Engineer: The site combines exposed hydrophobic side chains on a helix, scattered charges and a strand edge, so a binder has to satisfy greasy and polar groups side by side. The target is a polymerase beta nucleotidyltransferase domain-containing protein from unclassified Candidatus Margulisiibacteriota.

Target sequence: MTRQQYLEIIKNKIKKYNVLSVYIFGSYAKGTDQENSDIDLLMILDDDQQTEQVVNALSIELFPREYPIDILAYTRNQIKSKLKWNTFFQSIKKEGILIYGQDVIRVD

Starting nanobody, numbered sequentially: EVQLVESGGGLVQAGGFLRLSCELRGSTFRNSVMAWFRQAPGKEREFVAGMSPVESYAEFVKGRFTISRDNAKSTVYLQMSSLKPEDTAIYFCARVGGTGLLGLRDRKFYWGRGTQVTVSS

This is the structural model for those sequences.
């Protein structure tokens, strides 16, 4: 299975959780990814959703992992605060690639 | 200490049904993310069904199994119907929790000991 095929599987699993948007970041977003590079995703959820439960559910559905993967999850309000002050999230705003849903980090 | 106690496995004819149970002890059950996995001899453990925040099922289930929970009994169930010989496996209950970190990579799995399901043709 290729990394691109695996990304499509992940996106399909994410759809059931009514996620607002998903961004890929890290080496893939910078164009430096290799066959064994991590897949790094940022999920943004609605404010009434429980981010930990969604991450736990996805960890179950992706077990065992075909590629090294991490998924970070934040609500819309949580990410708004992070984007204002946190350089890590500011770098995702600058370099991250939207792969699912609507762009909610570059429209404010 | 987190403990998962499975029960309800057994020998059943093809086309039959079983109900598996998994009781969570030593941790808060409400809002827990719990799942059923299975492992046939010589194969990797594979996802079957998950509970919370929504129900999810592996593609091979095709509507034959239903996951549910009873919060008062701290128990998750797997109702299995239209069983096939291919469903023969040890069925494991799993609970997933974190260590305070928010990333998927940091999730910890807790496993039960498993319950054997054998489907004869």
């Amino acid at each position: 299975m290729t990394r691109q095929q695996y990304l499509e599987i992940i996106k399909n699993k994410i759809k059931k959780y009514n996620v607002l948007s998903v961004y890929i970041f890290g080496s893939y977003a910078k164009g430096t990814d290799q066959e064994n590079s991590d897949i790094d995703l940022l999920m943004i959820l609605d404010d009434d959703q429980q981010t930990e439960q969604v991450v736990n559910a996805l960890s179950i559905e992706l077990f065992p992992r075909e590629y090294p993967i991490d998924i970070l999850a934040y609500t819309r309000n949580q990410i708004k605060s992070k984007l204002k002050w946190n350089t890590f999230f500011q770098s995702i705003k600058k370099e991250g690639i939207l792969i699912y849903g609507q762009d909610v980090i570059r429209v404010d | 200490e987190v403990q998962l106690v499975e029960s309800g496995g057994g020998l059943v004819q093809a086309g039959g049904f079983l109900r598996l149970s998994c009781e969570l002890r030593g941790s808060t059950f409400r809002n827990s993310v719990m799942a059923w996995f299975r492992q046939a001899p010589g194969k990797e453990r594979e996802f079957v069904a998950g509970m919370s925040p929504v129900e999810s099922y592996a593609e091979f289930v095709k509507g034959r199994f239903t996951i549910s929970r009873d919060n008062a009994k701290s128990t998750v169930y797997l109702q299995m119907s239209s069983l096939k010989p291919e469903d023969t496996a040890i069925y494991f209950c799993a609970r997933v929790g974190g260590t305070g970190l928010l990333g998927l990579r940091d999730r910890k799995f807790y496993w039960g000991r498993g319950t054997q399901v054998t489907v004869s043709s």

Analyst: All structures and binding outcomes here are computed, not measured. Each trial is compared with the working design, the best so far.

Engineer: Summarise the binding consequence of P53K with V96F.

Analyst: Greatly reduced predicted binding. In CDR2, P53 rests against target Y17 and Q53; in CDR3, V96 touches target N56 and I60. The variant has no reliable pose. Phenylalanine may crowd the helix, but either replacement could be responsible.

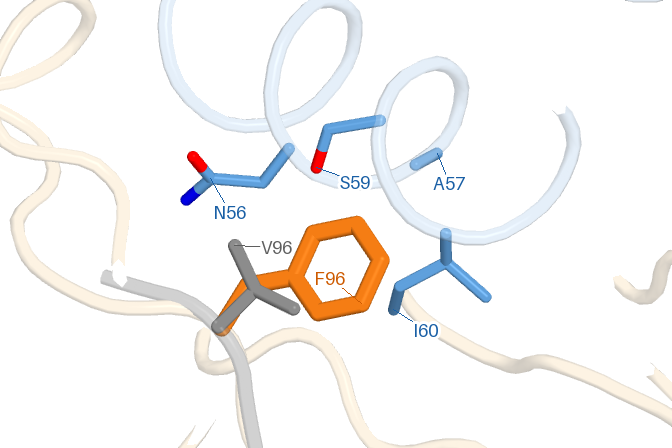
V96F overlaid on the earlier pose near target N56 and I60, with the old side chain gray, the new orange and target residues blue. Each close-up shows one of several predicted models, with close polar atoms joined by dashes; only those that persist from model to model count as bonds in the text.

Engineer: Is G103S likely to strengthen binding?

Analyst: No, probably neutral. Like glycine, serine at this CDR3 position only grazes target V55 and the D70 to L72 strand. Binder L102 gains contacts with target E52 and A73, without evident benefit.

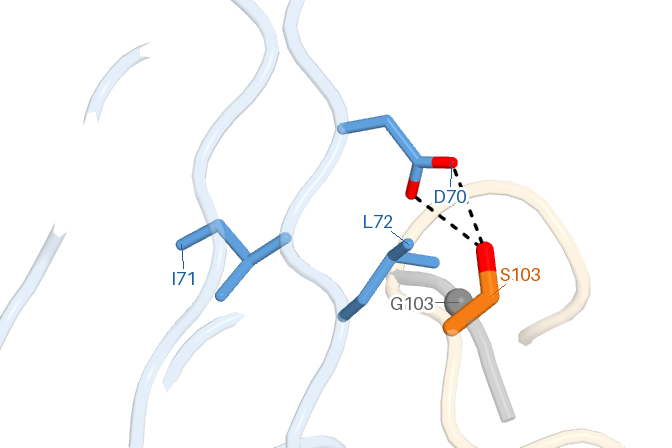
G103S beside target D70, I71 and L72.

Engineer: Is L104I predicted to be the better binder?

Analyst: No, predicted comparable. This CDR3 leucine sits against target L58, S59 and I71, its backbone hydrogen-bonding to D70 and I71. Isoleucine keeps those bonds while trading L58 for V55, R65 and D70 packing, so a similar aliphatic shape seems acceptable.

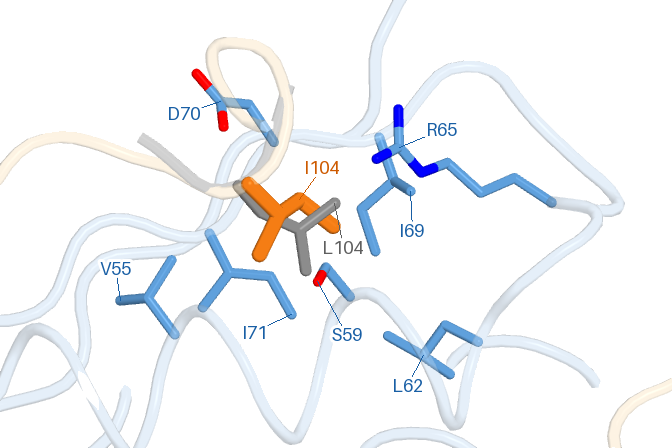
L104I among target V55, S59, R65 and I71.

Engineer: Give me a call on L104Y: keep, cut, or indifferent?

Analyst: Cut; predicted binding worsens, and no dependable pose emerges. Tyrosine's rigid ring and hydroxyl may fit poorly where leucine nestles between helix and strand.

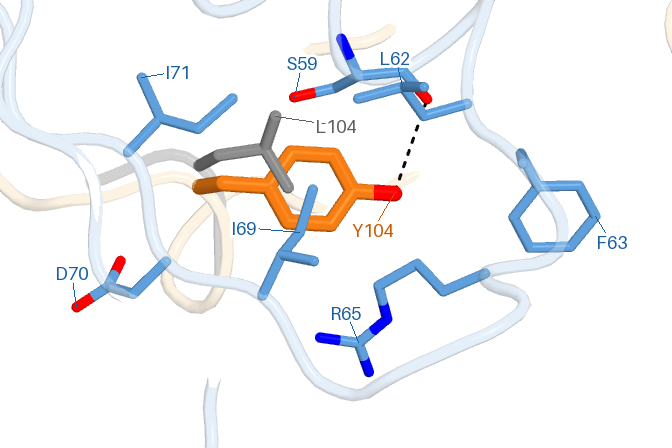
L104Y near target S59, L62, F63 and I71.

Engineer: What do P53F and L102R together do to binding?

Analyst: They enhance it in the prediction, and this becomes the working design. F53 keeps proline's partners and adds target V54. In CDR3, L102 has no consistent contact, whereas R102 hydrogen-bonds to target T51, lies against Y74 and pairs backbones with A73. Both plausibly add contact surface, but this trial cannot divide the credit.

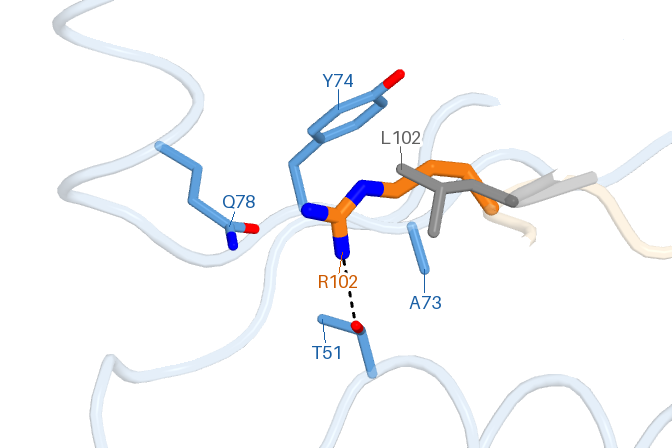
L102R beside target T51, A73 and Y74.

Engineer: Are G103K and F109P likely to strengthen binding?

Analyst: No, they probably weaken it sharply, leaving no trustworthy pose. Proline removes the CDR3 ring covering target S59, I60 and F63, while lysine adds bulk and charge beside the strand. Either could be disruptive.

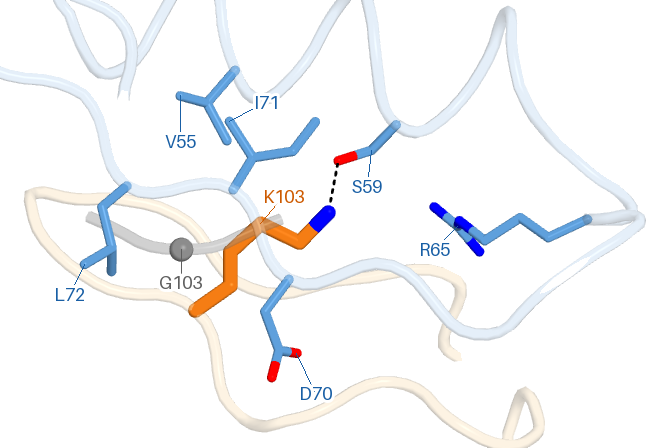
G103K near target V55, D70, I71 and L72.

Engineer: Does R107E make the better binder?

Analyst: No, it is predicted far worse. This CDR3 arginine lies along target V55, N56 and S59, hydrogen-bonding to N56. Glutamate instead bonds to S59 and forms a salt bridge with target R65. That apparently cannot repay the lost packing, and negative charge may be unwelcome near target E52.

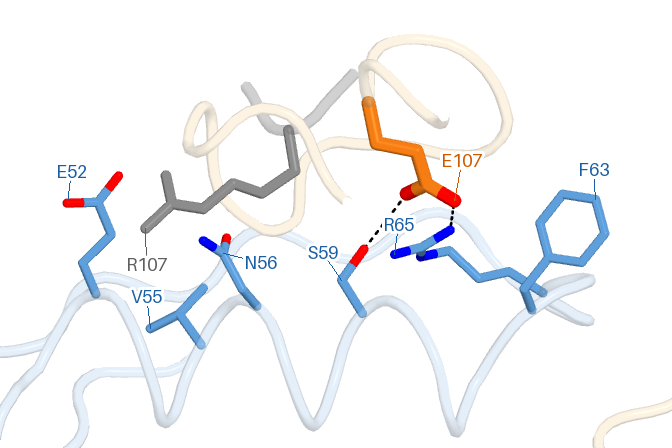
R107E with target E52, N56, S59 and R65.

Engineer: Keep or cut F53Q with L104V?

Analyst: Cut; predicted binding falls steeply, with no settled pose. Glutamine removes the ring against target Y17, and valine shortens the side chain reaching L58 and I71. Underfilling that space is plausible, but the effects are not separated.

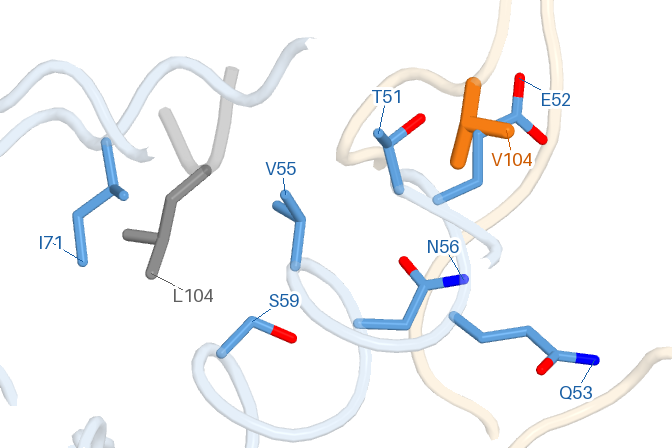
L104V overlaid on the earlier pose, with target V55, N56, S59 and I71.

Engineer: Summarise the binding consequence of L104N.

Analyst: Greatly reduced predicted binding. Asparagine is roughly leucine's size, yet only brushes target R65 and I69 to I71. The backbone bonds to D70 and I71 disappear, as does binder R105's bond to D70. Hydrophobic packing here seems to hold the loop against the strand.

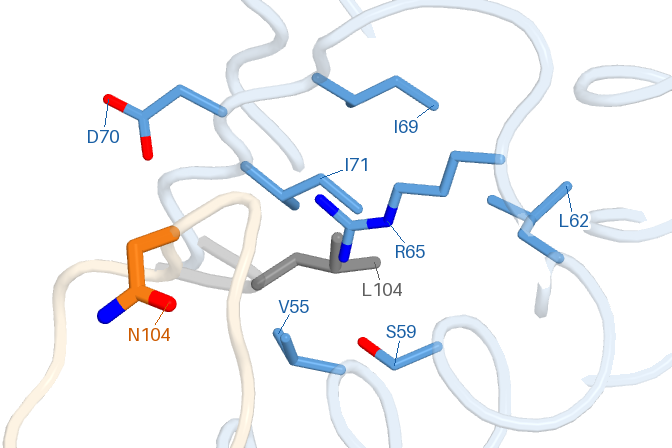
L104N near target R65, I69, D70 and I71.

Engineer: Is R107S likely to strengthen binding?

Analyst: No, it probably weakens it. Serine still hydrogen-bonds to target N56 but loses arginine's packing along V55, N56 and S59, suggesting that the bond alone is insufficient.

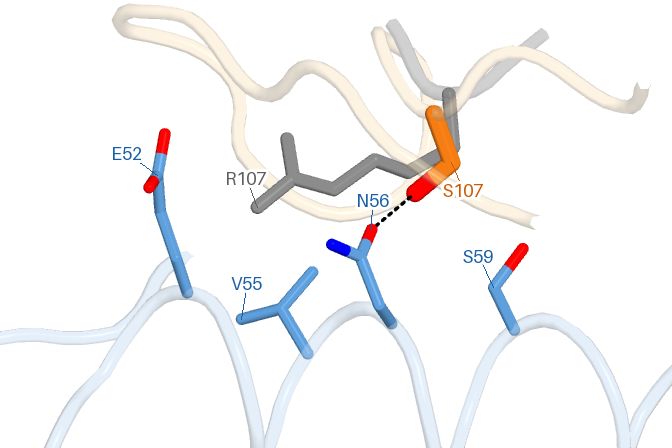
R107S facing target V55, N56 and S59.

Engineer: Is F53S predicted to be the better binder?

Analyst: No, predicted comparable, so F53 stays. Serine gives up target Y17 and V54 and scarcely reaches Q53. The ring looks dispensable, hinting that R102 matters more in the earlier gain. Elsewhere, binder R107 forms a salt bridge with target E52, and binder D106 sits near the like-charged target D70.

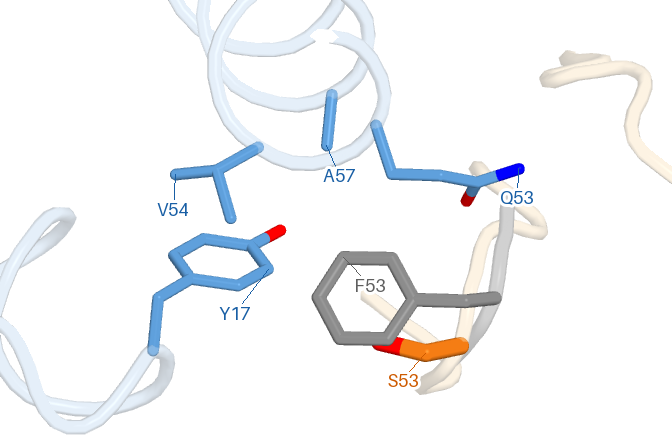
F53S near target Y17, Q53 and V54.

Engineer: Your call on G103I with L104K?

Analyst: Cut; predicted binding worsens. I103 takes over packing on target L58 and I71 and the backbone bond to I71, while K104 is left skimming R65, I69 and D70. Binder L101 also takes R102's place against target Y74. The loop appears to slip by a residue, perhaps to keep lysine out of the hydrophobic space.

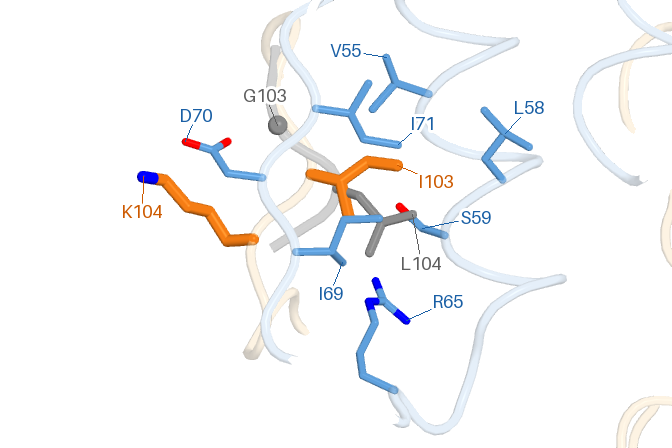
L104K and G103I near target L58, R65 and I71, with the old binder overlaid on the new pose.

Engineer: How does R107F affect binding?

Analyst: It greatly reduces predicted binding, and no pose is convincing. Phenylalanine offers bulk but cannot hydrogen-bond to target N56 or pair with E52, so size alone seems a poor substitute for arginine.

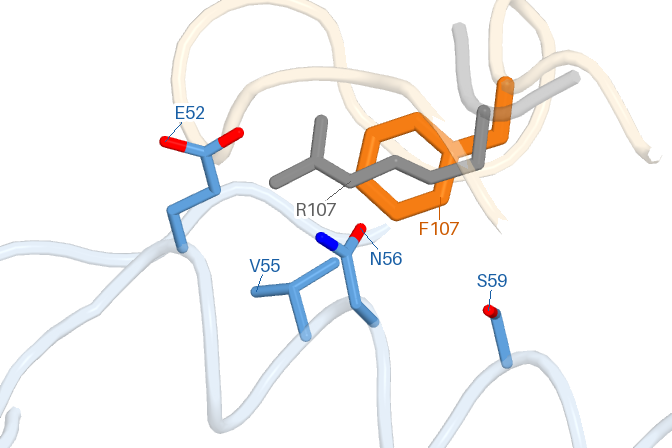
R107F near target E52, V55 and N56.

Engineer: Is D106N likely to strengthen binding?

Analyst: Yes, likely, and it joins the working design. Neither residue at this CDR3 position touches the target consistently, so direct contacts do not explain it. Binder R107 gains the salt bridge with target E52, while R102 loses its bond to T51. Removing negative charge may ease repulsion from target D70.

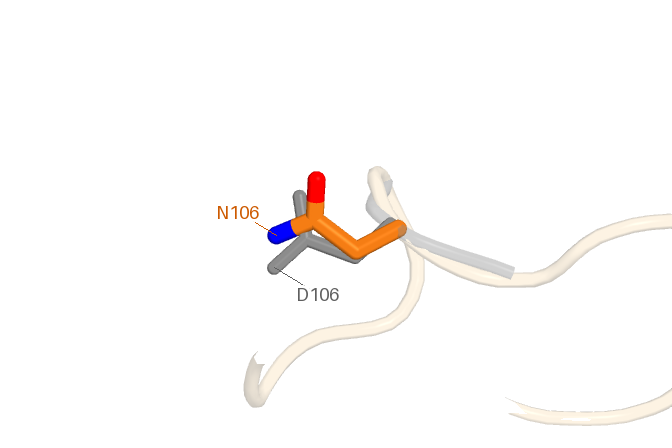
D106N, with no target residue close enough to draw.

Engineer: Is V33A predicted to be the better binder?

Analyst: No, predicted comparable, so valine stays. In CDR1, alanine keeps target N56 but loses I60. Other binder residues still cover I60, which may explain the tolerance.

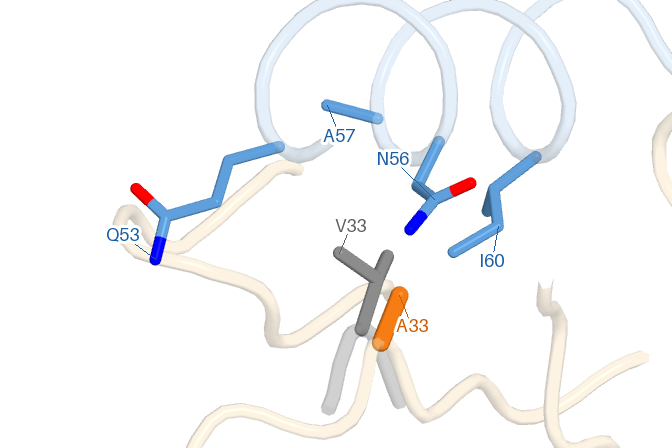
V33A beside target N56 and I60.

Engineer: Keep, cut, or indifferent on A35Q with R107T?

Analyst: Cut; predicted binding drops heavily, without a credible pose. Glutamine puts a larger, polar group where CDR1's A35 meets target I60. Threonine lacks arginine's charge and reach toward target E52. That fits the other losses at 107, though A35Q may contribute.

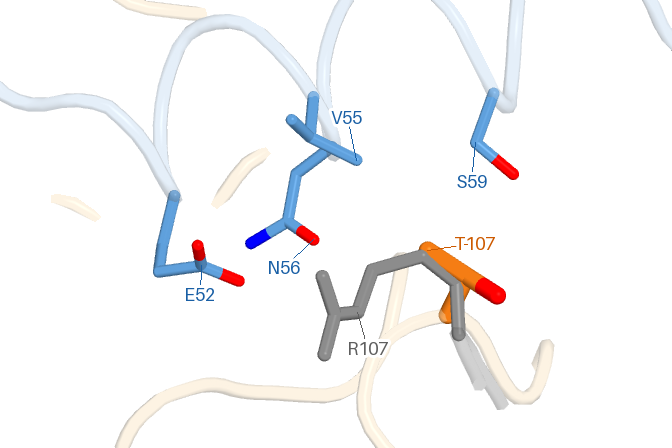
R107T overlaid on the earlier pose near target E52, V55 and N56.

Engineer: Which design comes out best?

Analyst: The one carrying P53F, L102R and D106N. It is predicted to bind far better than the start, with moderate confidence in its interface.

Final sequence: EVQLVESGGGLVQAGGFLRLSCELRGSTFRNSVMAWFRQAPGKEREFVAGMSFVESYAEFVKGRFTISRDNAKSTVYLQMSSLKPEDTAIYFCARVGGTGLRGLRNRKFYWGRGTQVTVSS

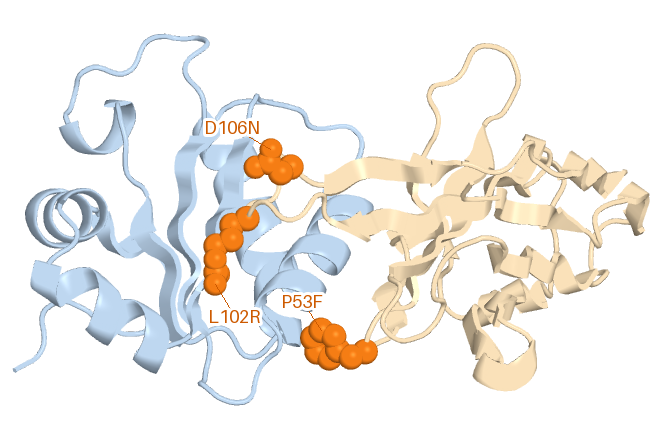
The final complex, target pale blue and binder pale orange, with side chains that differ from the start as orange spheres.

Engineer: What does this target want from a binder?

Analyst: The predictions favor a CDR3 that grips both helix and strand. Binder position 104 suits leucine or isoleucine, packed by target I71 with its backbone bonded to the strand. Position 107 suits arginine, lying along V55, N56 and S59 and reaching E52. Neutral asparagine is preferred to aspartate at 106, and R102 against target Y74 probably helps.

Binder F37, F47, F109 and W111 form an aromatic cover over target I60 and F63, although none is tested alone. Positions 33, 53 and 103 tolerate the small side chains tried. The predictions argue against asparagine or tyrosine at 104, and against acidic, short or aromatic replacements at 107.